The target is a C2 domain-containing protein from Euteleostomi.

Target sequence: MLQGSPAAGRIQDQRTEDGDSSASTNSLGSGNADFPPGDPGIYQLDVTLRRGQNLAARDRGGTSDPYVKFKLGGKEVFRSKTIHKNLNPVWEEKACILIDNLREPLYIKVFDYDFGLQDDFIGSAFLDLTSLELNRQTDVTLSLKDPHYPDHDLGSIFLSVLLAPGDQREA

Starting binder sequence: MNFDEIDDLELLEYVIVAGEMYYNAIRQGKSPASVEGYFELYMDYVREWERRMREKEARKRAQ

Predicted complex (target, then binder):
Amino acid sequence: MLQGSPAAGRIQDQRTEDGDSSASTNSLGSGNADFPPGDPGIYQLDVTLRRGQNLAARDRGGTSDPYVKFKLGGKEVFRSKTIHKNLNPVWEEKACILIDNLREPLYIKVFDYDFGLQDDFIGSAFLDLTSLELNRQTDVTLSLKDPHYPDHDLGSIFLSVLLAPGDQREA
Amino acid sequence: MNFDEIDDLELLEYVIVAGEMYYNAIRQGKSPASVEGYFELYMDYVREWERRMREKEARKRAQ
């Protein structure tokens, strides 16, 4: 647990005292709903994968061809385009993800594309969905980690997320 | 949970994150039912991790 929410910049980027976790301090604590275990409710998570910053280089010549996967419960639910030779890629790609268990974190994995079958791992982060305020678009910055290099700065991923109840009927 | 698609590094990351979420639920004073839900998730990952580590140790002893 790195200074905030689980292993991710969530702890840091949610201002990481539990009481006020997003960028704006006072409204964030009010959205902390207690989600019971096994709640069968469905939620929708709208994620914009905005950009990366100072991503670790995995190619010779000091670059990487980064792309991003989102995973839930071990299953890939989104994959971005590859941005070639860029350690500060801008994706601005959107995903709409159905969530049936808010306790399962969203896993973000960043890879360096290699024309072979094995892409290099750059780093990963996760987002604790239970820390998000419902119906509030929230900017999130996640610091990438790799257990093999716990002290290395592997860069950051910037997201914009909106978590809403799955009942989307606005009569 | 289908662990067949989760490699050892990813599983370790899930164990770490689930443990942190469980700890944070306690610290934030979440309901007992909610805390139990986080613990059950954490234990699902831990049990799979221990199974994999036990299998690796058995292979080493067989060599």
């Amino acid at each position: 647990m790195l200074q905030g929410s689980p292993a991710a910049g969530r702890i840091q980027d949610q201002r990481t005292e539990d009481g006020d976790s997003s960028a704006s301090t006072n409204s964030l604590g009010s959205g902390n709903a207690d989600f019971p275990p096994g709640d069968p409710g469905i939620y929708q998570l709208d994620v914009t994968l905005r950009r990366g910053q100072n991503l670790a280089a995995r190619d010779r010549g000091g670059t990487s061809d980064p792309y991003v996967k989102f995973k839930l419960g071990g299953k890939e639910v989104f994959r971005s385009k590859t941005i070639h030779k860029n350690l500060n890629p801008v994706w601005e790609e959107k995903a709409c993800i159905l969530i049936d268990n808010l306790r399962e974190p969203l896993y973000i994995k960043v890879f360096d594309y290699d024309f072979g079958l094995q892409d290099d791992f750059i780093g990963s982060a996760f987002l604790d969905l239970t820390s998000l305020e419902l119906n509030r678009q929230t900017d999130v910055t996640l610091s990438l980690k790799d257990p093999h290099y716990p002290d290395h700065d592997l860069g950051s991923i910037f997201l914009s997320v909106l978590l809403a109840p799955g009942d989307q009927r606005e009569a | 949970m289908n662990f067949d698609e989760i490699d050892d590094l990813e599983l370790l990351e899930y164990v770490i994150v689930a443990g942190e979420m469980y700890y944070n639920a306690i610290r934030q004073g979440k309901s007992p039912a909610s805390v139990e839900g986080y613990f059950e998730l954490y234990m699902d990952y831990v049990r799979e991790w221990e199974r994999r580590m036990r299998e690796k140790e058995a292979r080493k002893r067989a060599q």

Every structure and binding effect here comes from prediction, so each is a plausible estimate and none is a measurement.

The first round tries E10Y/Y14A, and this variant is a weaker predicted binder than the starting design. Both positions lie on the binder's first helix, where E10 forms salt bridges with the target's K71 and K109, and Y14 rests against the target's Y107. The swaps remove a charge and strip an aromatic ring back to a methyl group. The variant cannot be placed reliably on the target, and either loss could be responsible.

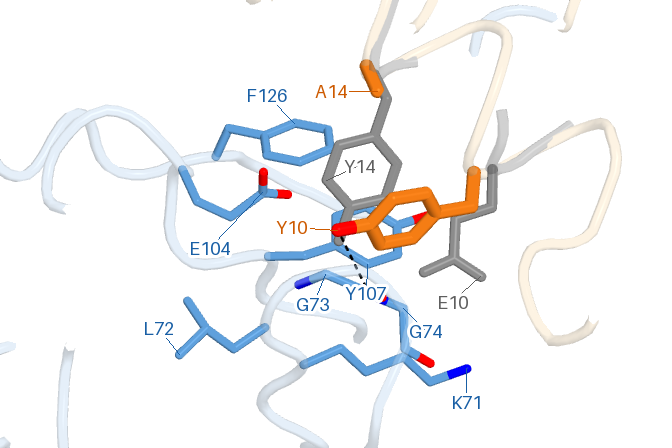
E10Y/Y14A near the target's K71 and Y107, with old side chains in gray, new ones in orange and target residues in blue. Only one of the repeated predictions is pictured each time, with dashes for its possible hydrogen bonds; the discussion ignores those that don't recur across predictions.

Carrying E13A/A33E, the binder forms a predicted interaction that roughly matches that of the working design, still the starting sequence. E13, on the first helix, hydrogen-bonds to the target's S124 and lies against its Y107 and P147. Alanine gives these up and meets the target's F126 as the binder repositions. On the second helix, position 33 only trades a glancing contact with the target's P37 for one with R103. The contacts do not explain why the loss at 13 is tolerated, and neither swap is kept.

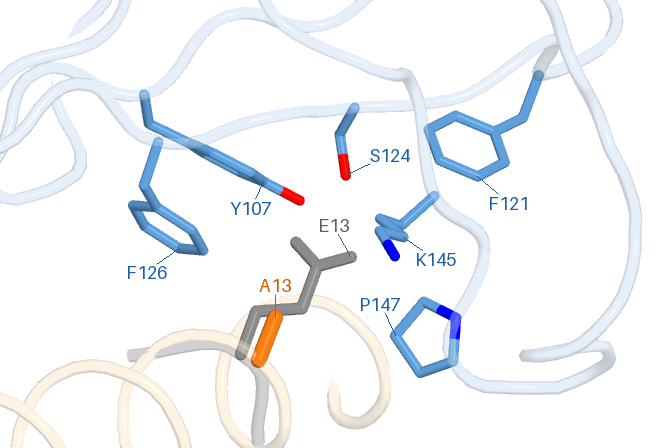
E13A beside the target's Y107, S124, F126 and P147.

For E10Y/E13K, the predicted call is much worse. The model finds no dependable placement for this variant. Two acidic side chains leave the same face of the first helix, and a positive charge arrives. Since E10 pairs with the target's K71 and K109, a plausible reading is that this surface prefers an acidic partner.

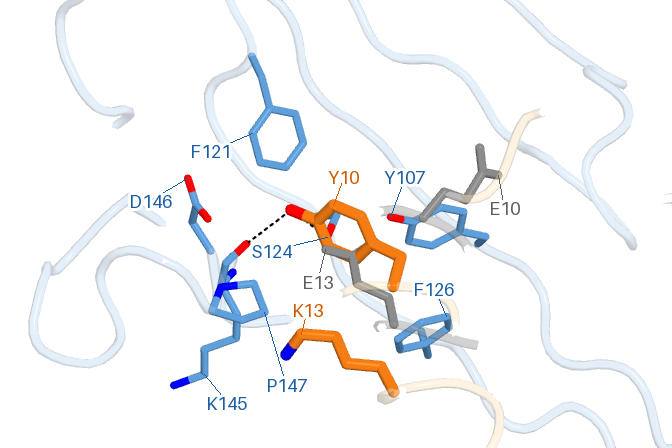
The E10Y/E13K variant near the target's Y107, S124 and P147.

The E10A variant, set against the working design, is predicted to bind more weakly. Its placement is again uncertain, but this time a single swap is responsible. Alanine suits a helix well, so the likely cost is the missing carboxylate and its salt bridges to the target's K71 and K109. That loss may also have contributed in both rounds with E10Y.

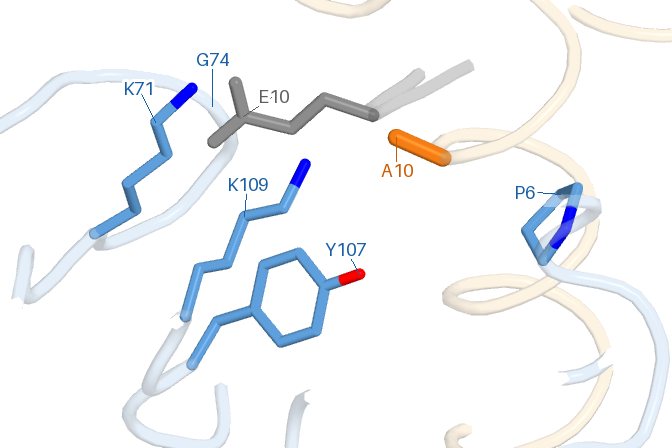
E10A near the target's K71, Y107 and K109.

With R27Y, the modelled interaction is about as strong as the working design's. Neither arginine nor tyrosine at this first-helix position keeps a consistent hold on the target. Although the binder settles somewhat differently, the ring finds no lasting partner, and R27 stays.

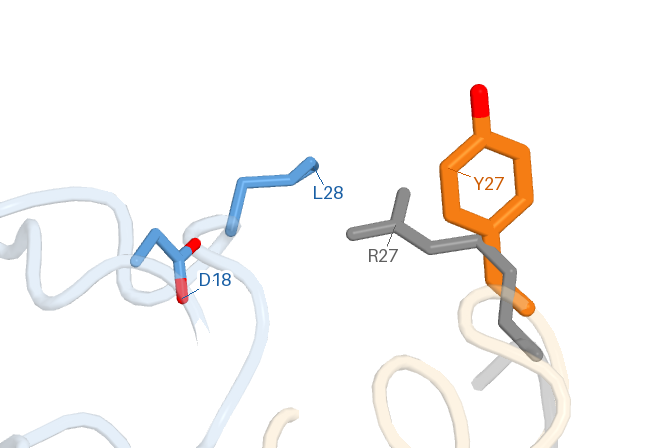
R27Y with the target's D18 and L28.

E13V/Y23M draws a predicted call of worse. Valine cannot make E13's hydrogen bond to the target's S124, and its branched side chain is less comfortable in a helix than alanine. Y23, also on the first helix, has no regular target contact, so any effect there may be indirect. With no trustworthy arrangement of the complex, both explanations remain tentative.

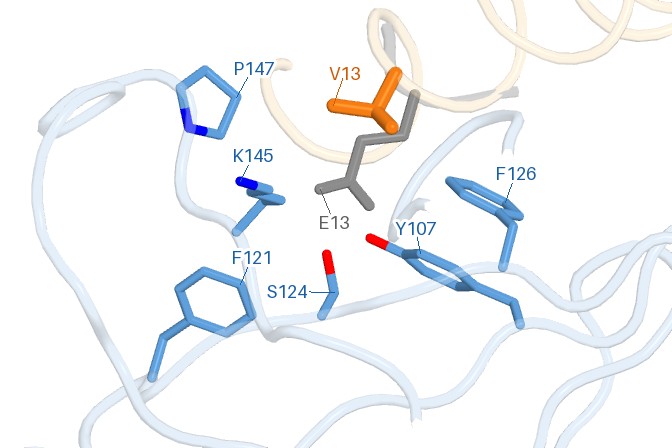
E13V near the target's Y107, S124 and F126.

The M1G/E13D variant is a weaker predicted binder than the working design. M1, in the binder's opening loop, touches the target's G73 and E104, and glycine loses that hold. Aspartate keeps the charge at 13 on a shorter side chain. In a shifted complex it hydrogen-bonds to the target's Y107 and meets F126, but no longer reaches S124 or P147. Length may therefore matter as well as charge, though the loss of M1 confounds the comparison.

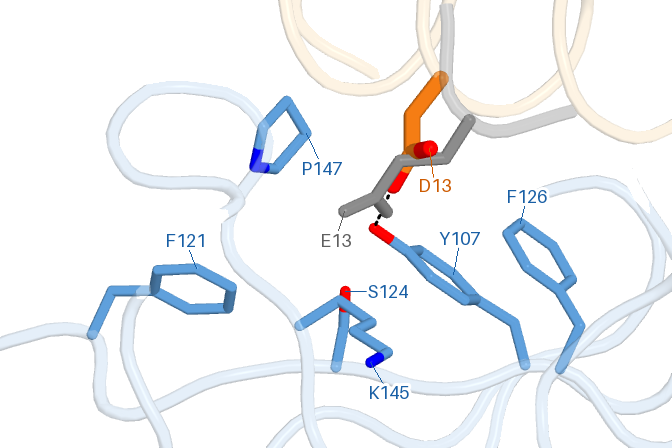
E13D among the target's Y107, S124, F126 and P147.

Carrying M21H/G37Y, the binder is expected to interact far more weakly than the working design. M21 on the first helix lies against the target's P105 and D128, while G37 on the second just grazes its P37 and R103. The swaps put rings in place of a flexible chain and a residue with no side chain. Crowding is a reasonable guess, but the variant's position is too uncertain to show it.

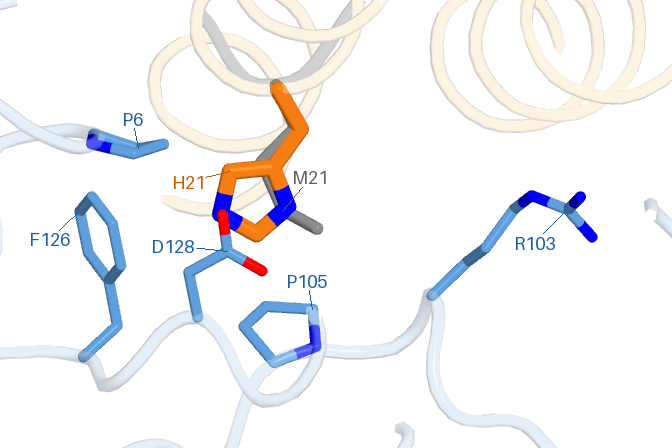
M21H, overlaid on the earlier design's pose, near the target's P105 and D128.

For I6M/L9H, the predicted call is better. In the opening loop, I6 touches the target's G74, whereas the longer methionine covers both G73 and G74. The binder moves, and its N2 gains a backbone-to-backbone hydrogen bond with the target's G73 as M1 lets go of that residue. On the first helix, H9 gives up leucine's contacts with the target's P147 and H148 without a stable replacement. The contacts suggest that the loop supplies the gain, though neither swap is tested alone. Both enter the working design.

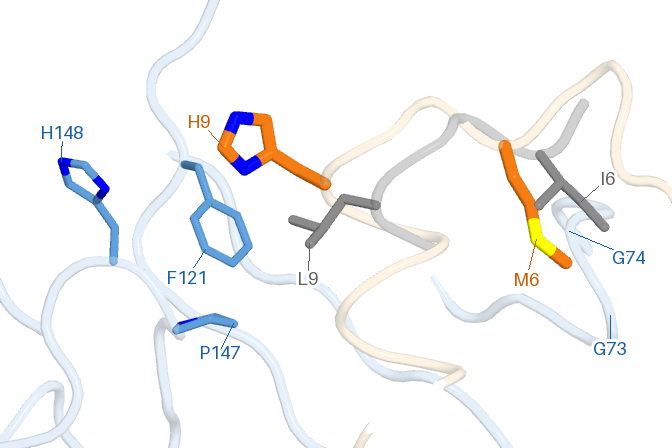
I6M/L9H with the target's G73, G74, P147 and H148.

The E13I/I26K variant, set against this new working design, is a weaker predicted binder. E13 now hydrogen-bonds to both Y107 and S124 of the target. Isoleucine keeps the nonpolar contacts with the target's F126 and P147 but cannot form those bonds, which is the likelier cost. Position 26, farther along the first helix, stays unengaged with either residue. A backbone hydrogen bond gained from the binder's S31 to the target's D34 evidently does not compensate.

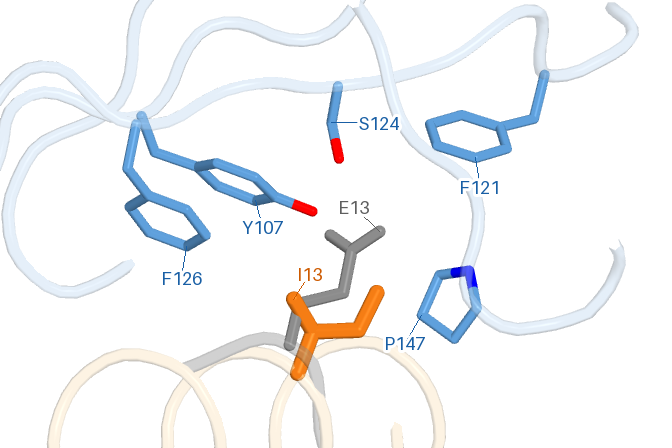
E13I beside the target's Y107, S124, F126 and P147.

With V17I, the predicted interaction is on a par with the working design's. Valine and isoleucine both lean on the target's F126 from the first helix, so the extra carbon finds no new partner. The binder's H9 picks up a hydrogen bond to the target's H148, without a clear overall benefit. The swap is left behind.

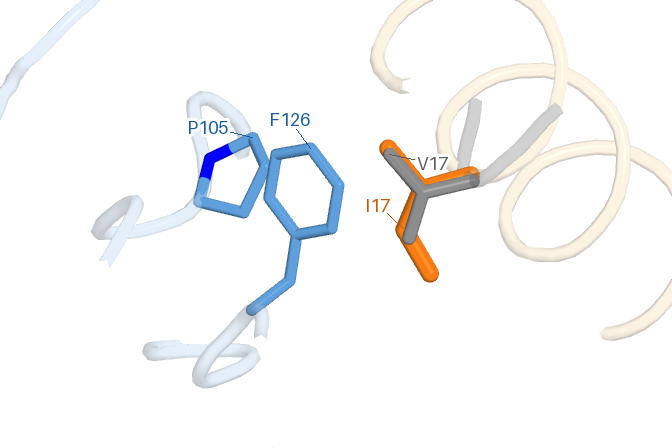
V17I next to the target's P105 and F126.

V17N/S34N earns a predicted call of better. N17 still lies against the target's F126, so that contact does not require a nonpolar residue. On the second helix, S34 has been only brushing the target's R103. Asparagine, with a longer reach and an amide that both donates and accepts, hydrogen-bonds to R103 and to the backbone of the target's P36. As the binder resettles, its K30 bonds to the backbone of the target's F35 and its H9 to the target's H148. This polar network may account for the gain, though the swaps are not separated. Both are carried forward.

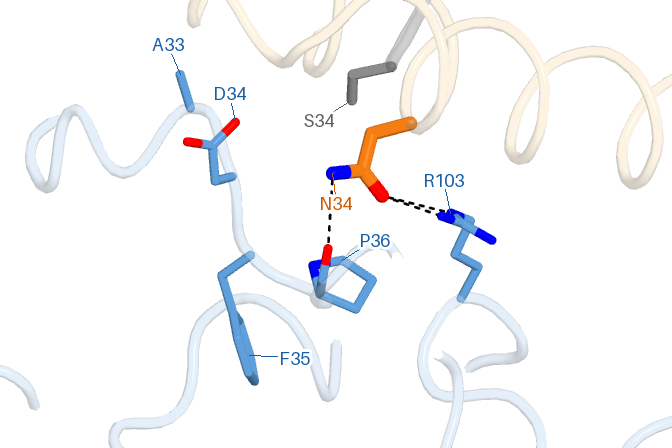
S34N with the target's D34, F35, P36 and R103.

The A18M variant is a stronger predicted binder than the working design. Alanine at this first-helix position makes no sustained contact, while methionine extends to the target's P105. One turn along, the binder's M21 also regains contact with the target's D128. A flexible nonpolar chain appears to fill unused space beside the proline ring. A18M joins the working design.

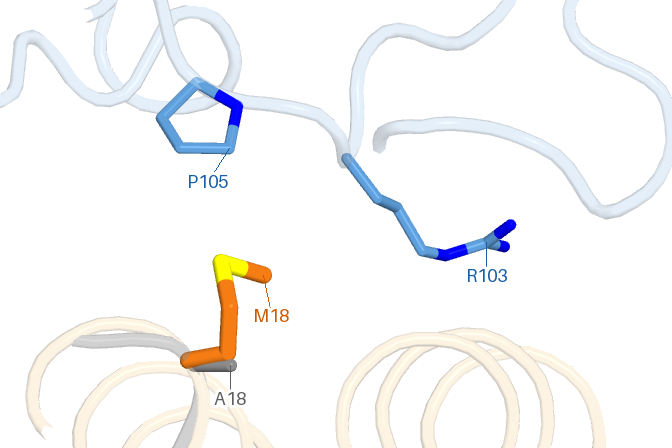
A18M near the target's R103 and P105.

Carrying M21Q/N34L, the binder has a weaker modelled interaction than the working design. Glutamine keeps the contact with the target's D128 but loses P105. Leucine, though close to asparagine in size, merely rests against the target's R103, and the hydrogen bonds to R103 and to the backbone of the target's D34 and P36 disappear. The binder shifts, and its K30 releases the target's F35. New contacts from the binder's I16 to the target's P147 and from its Y38 to the target's D128 do not seem to offset these losses.

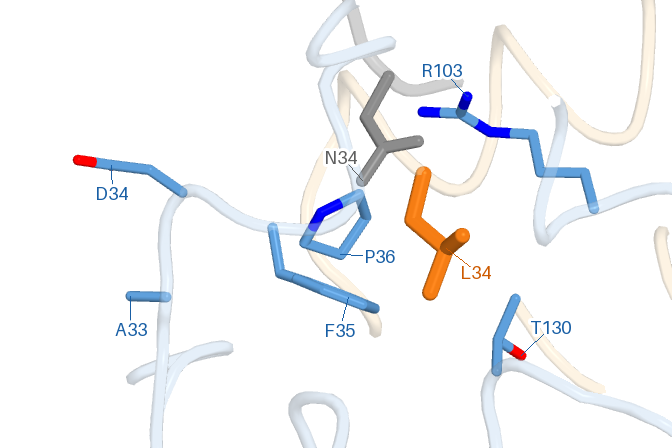
N34L with the target's D34, P36 and R103.

For M6T/Y14F, the predicted call is worse. Threonine only skims the target's G74, where methionine spans G73 and G74. The binder moves, with its N2 losing both glycines and its K30 losing the bond to the target's F35. F14 retains tyrosine's contacts with the target's Y107 and F126, which points toward the shorter loop residue as the cause, without clearing the missing hydroxyl.

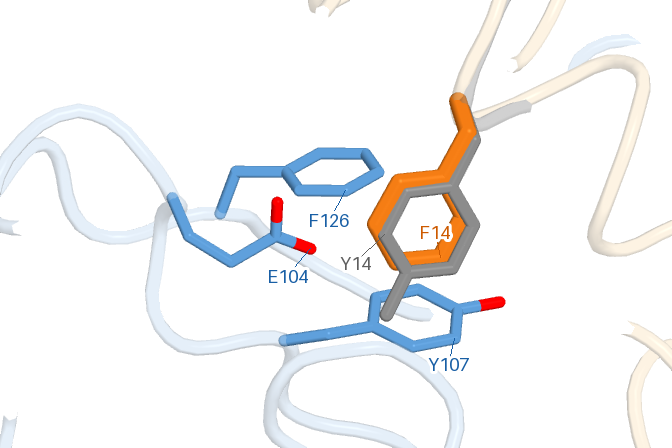
Y14F near the target's Y107 and F126, with the old binder overlaid on the new pose.

The M18Y variant, compared with the working design, is a much weaker predicted binder. Tyrosine still reaches the target's P105, and the binder's E10 and I16 even add contacts with the target's K109 and P147. However, the binder's N2 comes away from the target's G73 and G74, and its K30 from the target's F35. The rigid ring probably fits poorly where methionine can bend, disturbing distant anchors. Position 18 seems to reward added size only up to a point.

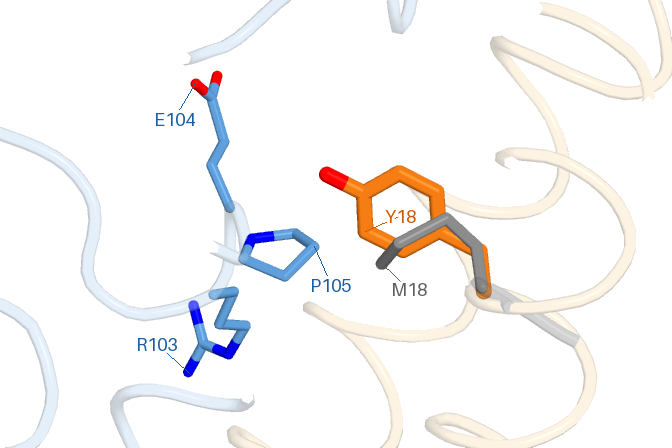
M18Y beside the target's R103, E104 and P105, with the old binder overlaid on the new pose.

With Y14F/M21N, the expected interaction falls below the working design's. F14 again preserves the ring contacts with the target's Y107 and F126, but the short, polar N21 holds neither its P105 nor its D128. The binder's N2 also leaves the target's glycines, while its E10 and Y45 add contacts with the target's K109 and E104. Losing methionine is the more visible cost, yet Y14F accompanies the loss of the N2 anchor in both rounds that contain it.

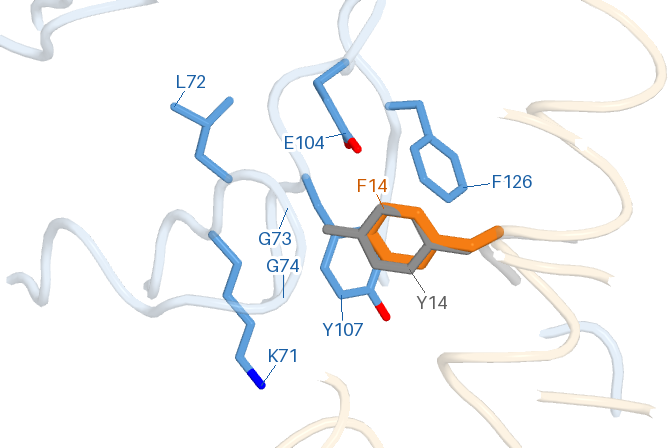
Y14F with the target's G73, G74, Y107 and F126.

E10W/E13S receives a predicted call of far worse. Tryptophan spreads over the target's K71, G74 and Y107 but forms no salt bridges. Serine stays against the target's Y107 and F126 while losing P147 and the hydrogen bonds to Y107 and S124. The binder's N2 and K30 anchors also give way, although its N34 gains contact with the target's F35. Aromatic bulk apparently cannot replace what the glutamates provide.

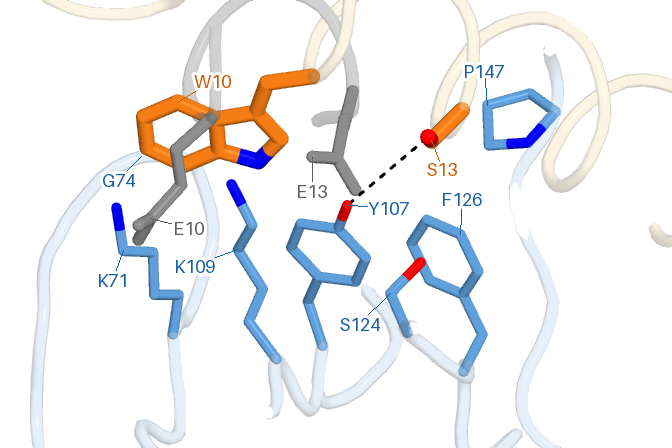
E10W/E13S among the target's K71, Y107, K109 and S124.

The best design overall carries I6M/L9H/V17N/A18M/S34N. It is predicted to bind far better than the start, with a confidently modelled interface.

Final binder sequence: MNFDEMDDHELLEYVINMGEMYYNAIRQGKSPANVEGYFELYMDYVREWERRMREKEARKRAQ

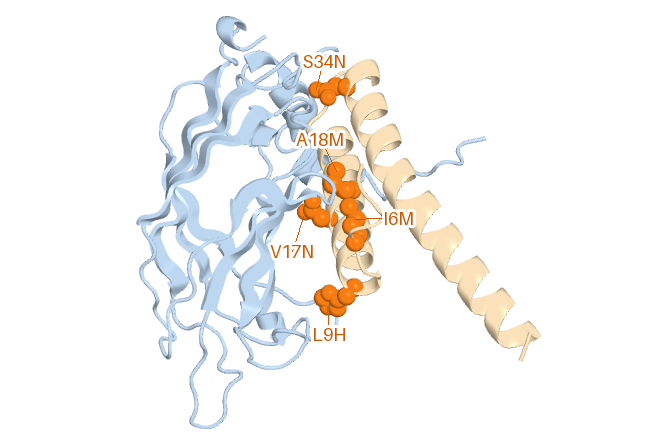
The whole final complex, with the target in pale blue, the binder in pale orange and side chains that differ from the start as orange spheres.

Against this target, the predictions favor a first helix that combines acidic anchors with close-fitting side chains. Binder position 10 wants glutamate for the target's K71 and K109. Glutamate is also the preferred choice at 13, bonding to the target's Y107 and S124, although alanine is tolerated in one pairing. Tyrosine is the safest residue at 14, against the target's Y107 and F126, while 17 accepts valine, isoleucine or asparagine. Flexible methionines suit 18 and 21, around the target's P105.

Away from that core, the favored design has methionine at 6 over the target's G73 and G74, with the backbone of the binder's N2 bonded alongside. Its H9 ends up hydrogen-bonded to the target's D146 and H148. Position 34 appears to want an amide that reaches the target's R103 and nearby backbone, supported by the binder's K30. The predictions argue against removing the charge at 10, putting an aromatic ring at 18, or using polar replacements at 21. Swaps that loosen the N2 and K30 anchors fare poorly even when they add contacts elsewhere.